# Refining a nanobody against a DUF465 protein, one swap at a time

The target is a DUF465 domain-containing protein from Undibacterium, or possibly one domain of it: MDRIASMLPDLIQDLENFQRVLSELAIEEFELRKIESALEARSAHPANFPDLAKKRAQVSALKEAAAHLHSRLSGRIEQRQRDLFDQMPTFH

The starting nanobody (VHH): EVQLQASGGGLVQAGGSLRLSCAASGRISPASAMAWFRQAPGKEREFVTAIRWYDGSASYTDSVKGRFTISRDNAKNTVYLEMNSLKPEDTAVYYCATGLVADRGRIISEEEYDYWGQGTQVTVSS

The predicted pose of the binder on its target:
Amino acid sequence: MDRIASMLPDLIQDLENFQRVLSELAIEEFELRKIESALEARSAHPANFPDLAKKRAQVSALKEAAAHLHSRLSGRIEQRQRDLFDQMPTFH
Amino acid sequence: EVQLQASGGGLVQAGGSLRLSCAASGRISPASAMAWFRQAPGKEREFVTAIRWYDGSASYTDSVKGRFTISRDNAKNTVYLEMNSLKPEDTAVYYCATGLVADRGRIISEEEYDYWGQGTQVTVSS
């Protein structure tokens, strides 16, 4: 099996995971910002949201996952660029 | 919402092996961890092992390292626990759980897991 072809499924999987995490983060951050805006405007009290700490922790977990996936993707792209560069002739 | 179904428990003699399964209904976020906890009679529920969905990295409590292996099958939305060299001390109800859990320091905390299975009984006779 071609070495490049064997690497593609992992890259695609990391990209799909990254896209899904970013989508989930956008939804959860939007909901969290609504709650925080209501608290800042004093139209609600923290006691009205007993799961607020949990929602903040979930957003934090999504941010951490996004950062890890971004790092994994960046590393895969850098390796492919290095491999391609090593095989290319020098240009002036 | 995720529903979890744990299975594979049973009665086994010390030194034996069992394989537990935890099937999830619905989509598991790549940011999720899936974990096994256990509760022996008269004891508090304790962390056993967990796996991070997006990269398959695993954590184990010290008492099961080298004997238990957690794995996942993305296509089936299922987590497995291979239990080898079982001891009477491993006797417990085993629960699977999942949630959006920050990797460091919190993967062992029950509070971080939003969805729990019914549990499956594992009994290890001497």

The site is helical, formed by target residues between Asn17 and Glu24 and between Lys54 and Arg72. The nanobody's CDR1 meets the first stretch, while CDR2 and CDR3 lie against the second. Residues are numbered sequentially along each chain, with no antibody scheme.

All structures and binding changes here are computed, not measured. Each candidate makes one swap in the working design, the best nanobody so far, and is compared with it.

## 1. R104G

The nanobody's Arg104, in CDR3, has no lasting contact with the target. With glycine there, predicted binding is improved, and the swap is kept.

Gly104 makes no steady contact either, but neighboring Asp103 now rests against target Glu64, while the nanobody's Glu112 loses a backbone hydrogen bond to target Lys54. Glycine's flexibility may let the loop settle more comfortably.

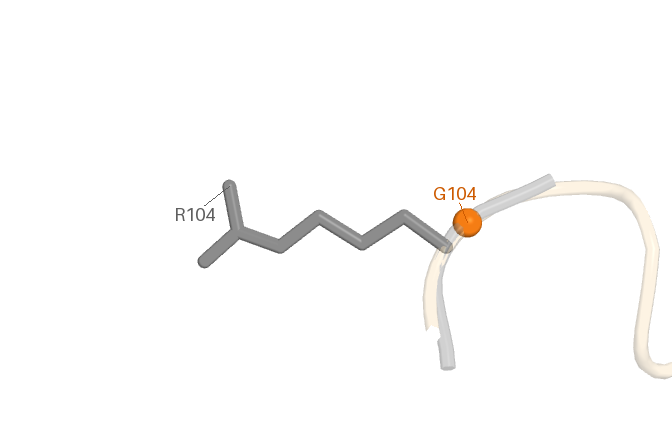
R104G, with the old side chain gray and the new residue orange; target residues, blue in these close-ups, are too distant to appear. Only one of the repeated predictions is pictured each time, with dashes for its possible hydrogen bonds; the text goes by what most predictions agree on, which may be fewer bonds.

## 2. A31G

Ala31 of CDR1 sits against target Leu62. The glycine candidate is expected to be a weaker binder, so alanine stays.

Gly31 only grazes target Ala61 and Leu62, and the nanobody shifts, forming new salt bridges but drawing its Pro30 away from target Asn17 and Arg20. The missing methyl group probably helped seat the loop.

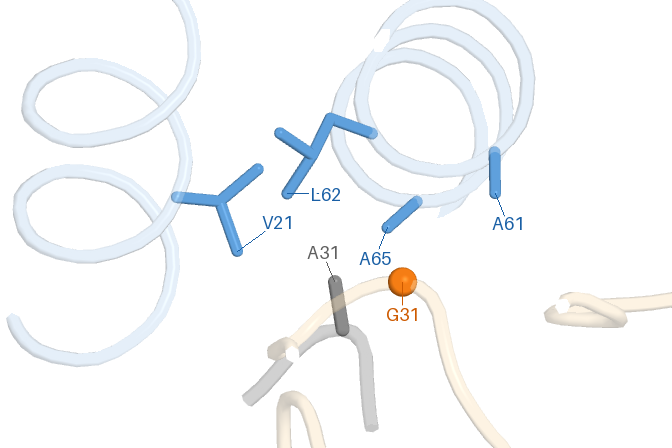
A31G with target Val21, Ala61, Leu62 and Ala65.

## 3. S29H

Ser29 of CDR1 hydrogen-bonds to target Glu24. Histidine brings a large predicted loss and is dropped.

No reliable binding arrangement emerges. A ring may be too bulky for a spot where a small hydroxyl reaches the carboxylate.

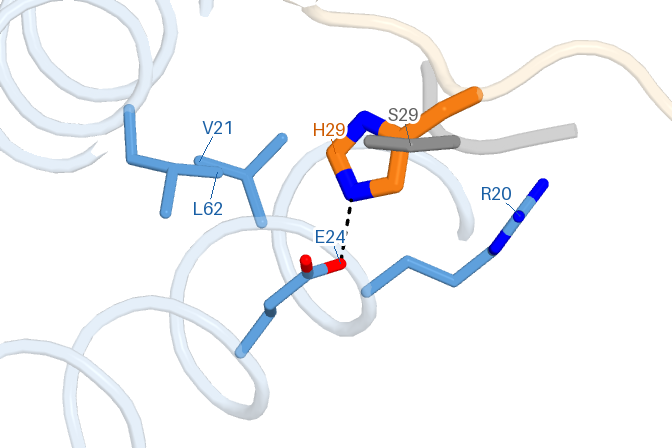
S29H with target Arg20, Val21, Glu24 and Leu62.

## 4. E111D

Glu111 of CDR3 makes a backbone hydrogen bond to target Lys54. With aspartate, predicted binding is essentially unchanged, and the working design keeps glutamate.

The bond survives, as suits a contact that does not depend on side-chain length.

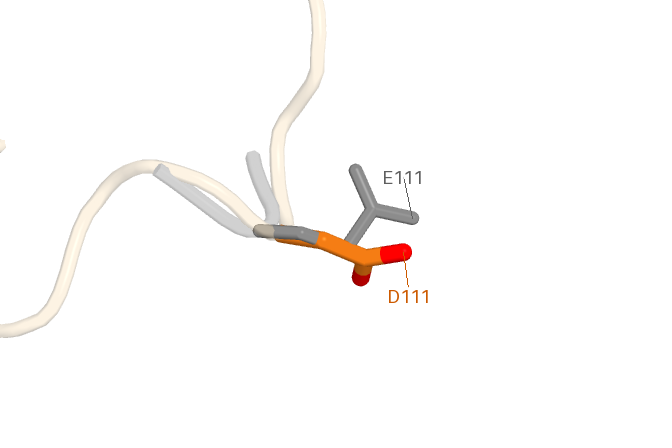
E111D, with no target residue near enough to draw.

## 5. Y54F

Tyr54 of CDR2 lies against target Ala65, His68, Leu69 and Arg72. Predicted affinity is lower with phenylalanine, so tyrosine remains.

The ring still meets target His68 and Leu69 but loses Ala65 and Arg72. The hydroxyl seems to extend its reach or help position it.

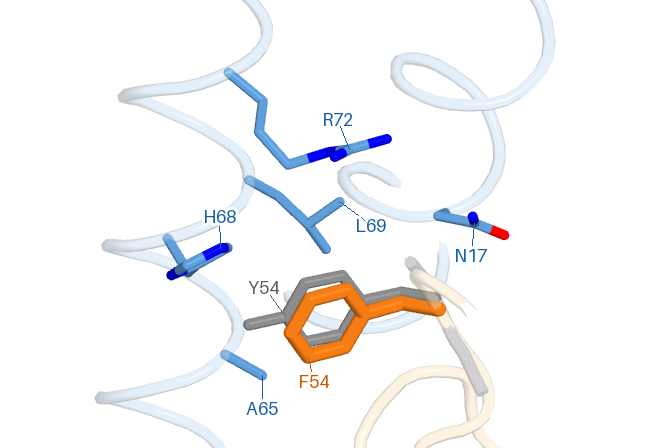
Y54F with target Asn17, Ala65, His68, Leu69 and Arg72.

## 6. A31I

Isoleucine now replaces the CDR1 alanine that touches target Leu62. The swap is predicted to be severely damaging and is discarded.

The nanobody cannot be placed with confidence. Since glycine also fared poorly, the space probably fits a methyl group and little more.

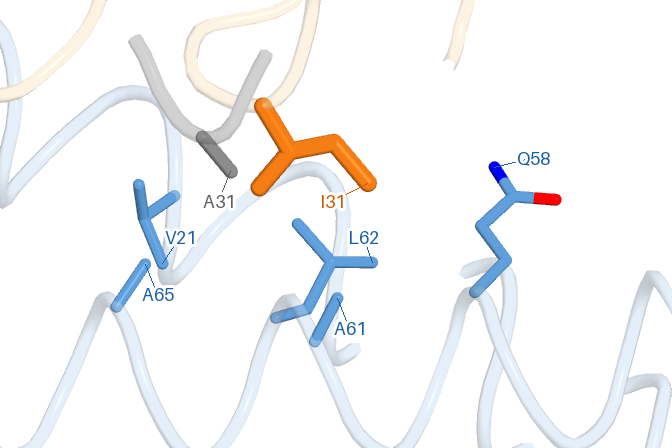
A31I with target Val21, Gln58, Ala61, Leu62 and Ala65.

## 7. D103S

Asp103 of CDR3 hydrogen-bonds to target His68 and, through a backbone bond, to Glu64, which it rests against despite their shared negative charge. Serine is predicted to be tolerated, with no clear gain, and is not adopted.

Ser103 keeps the backbone bond and adds another hydrogen bond to target Glu64, but loses His68. Relief of the repulsion may roughly offset the lost contacts.

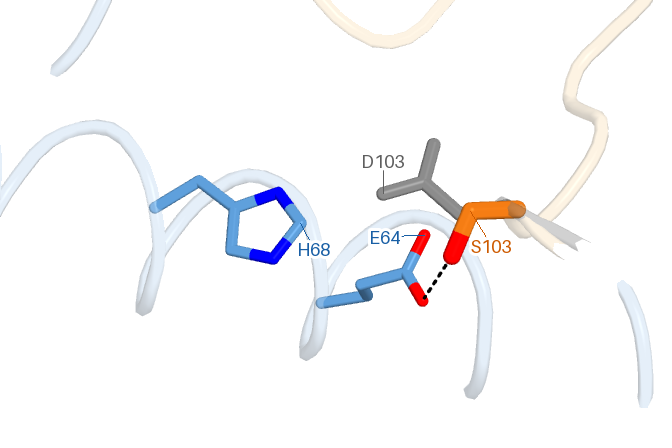
D103S with target Glu64 and His68.

## 8. A102L

Ala102 of CDR3 nestles against target Ala61. With leucine, predicted binding is sharply reduced, so alanine stays.

No convincing complex forms. Facing alanines let backbones approach closely, and leucine may force them apart.

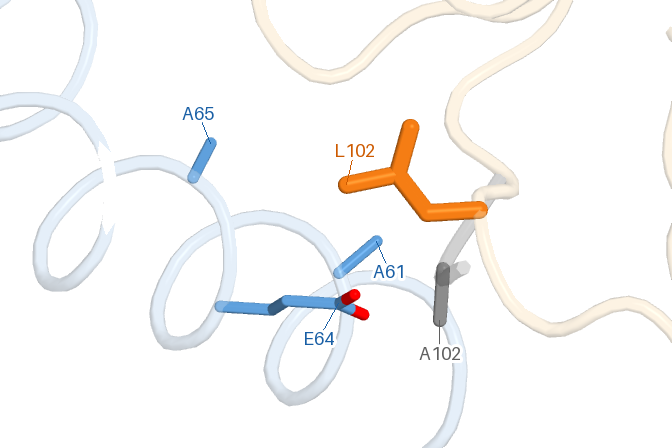
A102L with target Ala61, Glu64 and Ala65.

## 9. P30L

Pro30 of CDR1 touches target Asn17, Arg20 and Val21. The leucine candidate is expected to be a stronger binder and becomes the working design.

Leu30 stays against target Arg20 and Val21 and gains a backbone hydrogen bond to Glu24, plausibly because leucine has the amide hydrogen that proline lacks. The nanobody also shifts: its Arg27 trades repulsion from target Arg20 for a salt bridge with Glu24, and its Ala31 reaches target Ala61. These changes appear to outweigh some lost packing and the approach of its Arg52 to the like-charged target Arg72.

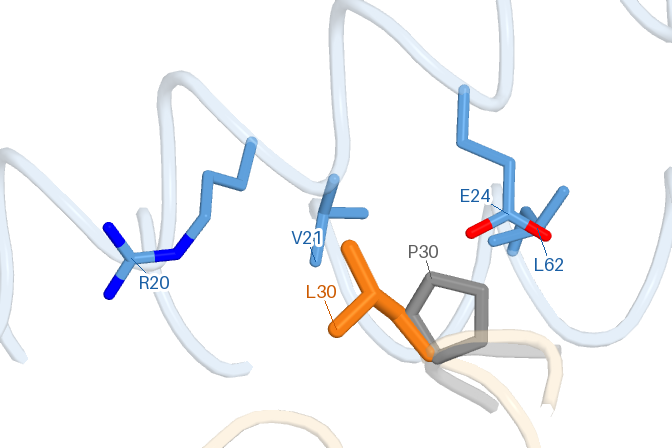
P30L, with the old binder laid onto the new pose, beside target Arg20, Val21, Glu24 and Leu62.

## 10. L100F

Leu100 of CDR3 leans on target Ala57 and Gln58. Phenylalanine gives a large predicted loss and is set aside.

The ring touches the same residues, but the nanobody's Arg27 loses its salt bridge to target Glu24, and its Tyr54 leaves target Val21. The extra bulk may disturb the fit farther along the interface.

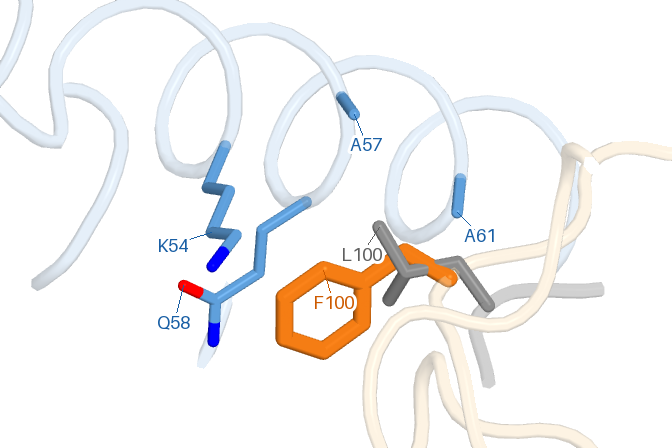
L100F with target Lys54, Ala57, Gln58 and Ala61.

## 11. Y54P

The nanobody's Tyr54 now spans target Val21, Ala65, His68 and Leu69, with a hydrogen bond to His68 and a backbone one to Asn17. Predicted affinity is far lower with proline, and tyrosine is retained.

No dependable pose is found. Proline removes both ring and hydroxyl and constrains the backbone, so it probably cannot bridge the two helical stretches.

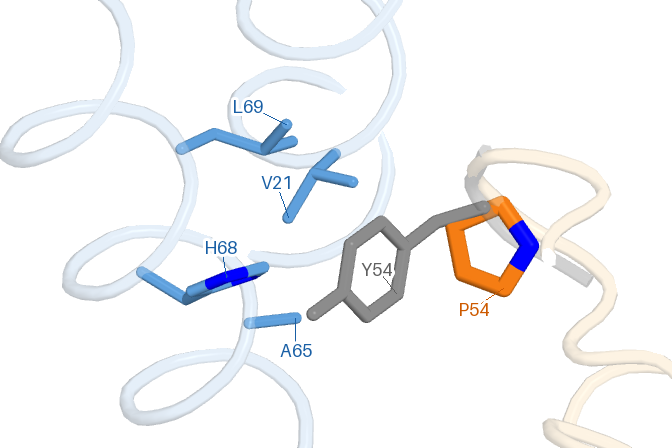
Y54P, laid onto the earlier design's pose, with target Val21, Ala65, His68 and Leu69.

## 12. A31S

The nanobody's Ala31 now contacts target Ala61 and Leu62. The serine candidate is expected to be a much weaker binder and is not kept.

Serine touches the same residues, so the contacts alone do not explain the drop. Burying a hydroxyl against nonpolar side chains may be costly. Together with glycine and isoleucine, this suggests that both size and polarity matter here.

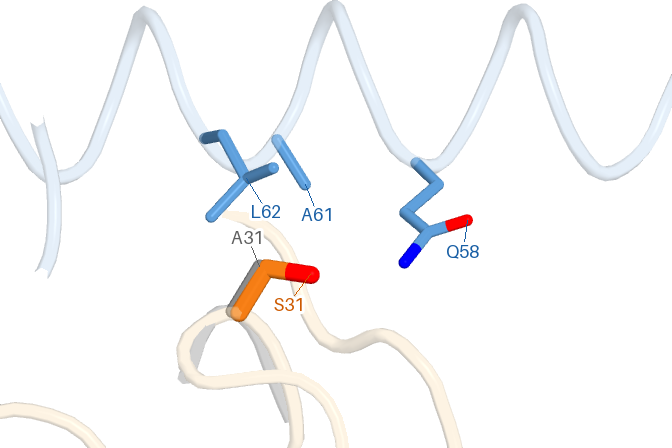
A31S with target Gln58, Ala61 and Leu62.

## 13. I108P

Ile108 of CDR3 makes no persistent contact with the target. Proline is predicted to be advantageous and joins the working design.

Pro108 also stays clear, but the nanobody's Gly104 gains a backbone hydrogen bond to target Glu64. Proline may stiffen the loop in a shape that presents this backbone to the helix.

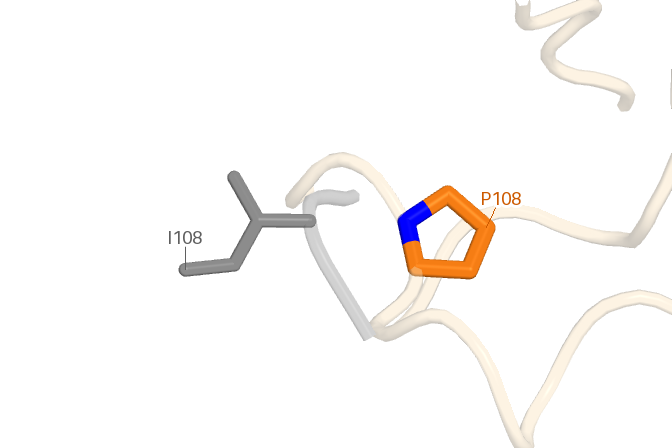
I108P, with the old binder laid onto the new pose and no target residue close enough to show.

## 14. L100F

This swap returns with Pro108 in place and the nanobody's Leu100 touching target Ala57, Gln58 and Ala61. Predicted binding is again greatly reduced, so leucine stays.

Phe100 keeps those neighbors, but the nanobody's Leu30 loses its packing and backbone bond with target Glu24, despite new contacts elsewhere. In both attempts CDR1 loosens its hold on that glutamate, suggesting that the ring's cost is paid at a distance.

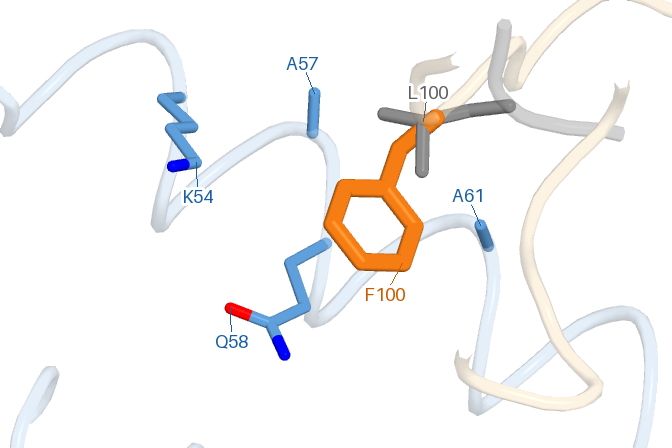
L100F with target Lys54, Ala57, Gln58 and Ala61.

## 15. S29Y

The nanobody's Ser29 still hydrogen-bonds to target Glu24. Tyrosine is predicted to be highly damaging and is left out.

As with histidine, no trustworthy complex results. Both rings can donate hydrogen bonds, so size is the likelier problem.

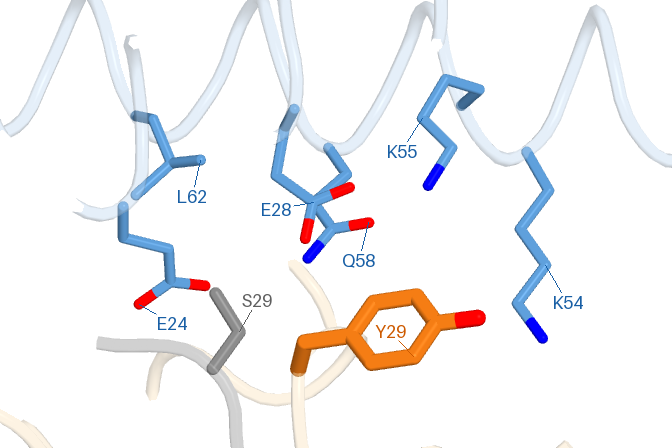
S29Y, laid onto the earlier design's pose, with target Glu24, Glu28, Lys54, Lys55, Gln58 and Leu62.

## 16. S109R

Ser109 of CDR3 has no steady partner on the target. Arginine leaves predicted affinity about the same and is not carried forward.

It finds no partner either, so its charge probably just faces solvent.

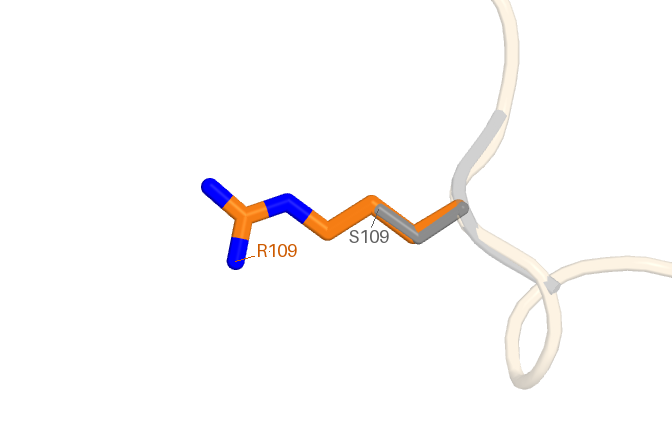
S109R, with no target residue within drawing range.

## 17. R27H

Arg27 of CDR1 forms a salt bridge with target Glu24. Predicted binding is effectively unchanged with histidine, and the working design retains arginine.

His27 merely brushes target Glu24, while the nanobody's Glu1 gains a salt bridge to target Lys54. Either the new pair compensates or the original contributes little.

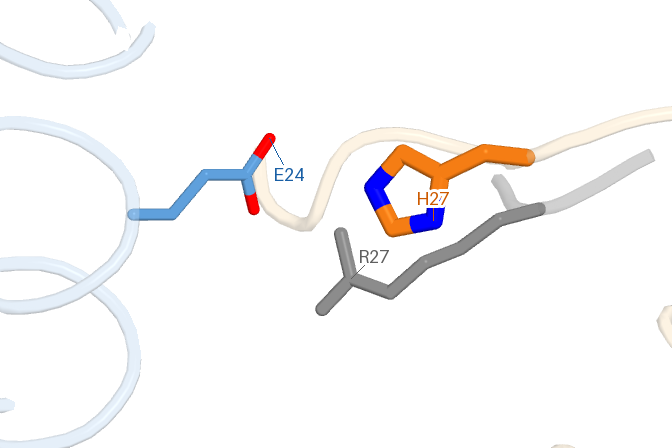
R27H with target Glu24.

## 18. D55L

Asp55 of CDR2 makes a salt bridge with target Arg72. Leucine produces a steep predicted loss, so aspartate stays.

Leu55 rests against that arginine but cannot balance its charge, which likely accounts for the drop.

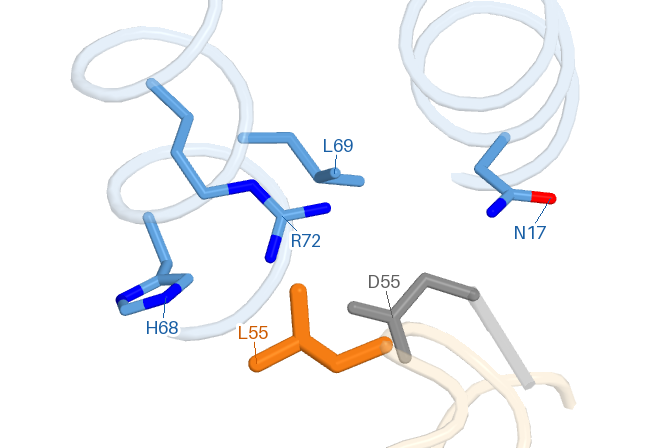
D55L with target Asn17, His68, Leu69 and Arg72.

## The final design

The best design carries R104G, P30L and I108P. Its interface is modelled with confidence, and it is expected to be a much stronger binder than the start.

Final sequence: EVQLQASGGGLVQAGGSLRLSCAASGRISLASAMAWFRQAPGKEREFVTAIRWYDGSASYTDSVKGRFTISRDNAKNTVYLEMNSLKPEDTAVYYCATGLVADGGRIPSEEEYDYWGQGTQVTVSS

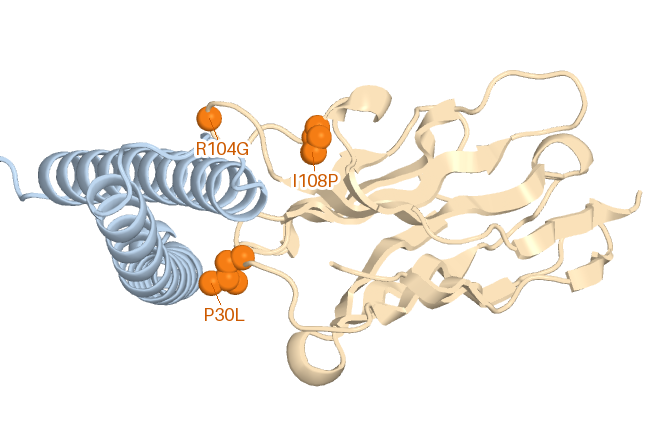
The final complex, target pale blue and nanobody pale orange, with side chains that differ from the start as orange spheres.

## What this target wants

The predictions favor a CDR1 fitted closely around target Glu24, with a small hydrogen-bonding serine at nanobody position 29 and a leucine at 30 that offers both packing and a backbone bond. Position 31 prefers alanine, small and nonpolar, against target Ala61 and Leu62.

In CDR2, they favor Tyr54, hydroxyl included, across target Val21, Ala65, His68 and Leu69, and a negative charge at position 55 facing target Arg72. In CDR3, they favor leucine at 100 and alanine at 102 against the target helix around Ala61. Gly104 and Pro108 seem to help by shaping the loop toward target Glu64, while nanobody positions 27, 103, 109 and 111 tolerate the swaps tried.

The changes to avoid are added bulk at nanobody positions 29, 31, 100 and 102, glycine or a polar group at 31, and loss of the tyrosine at 54 or the charge at 55.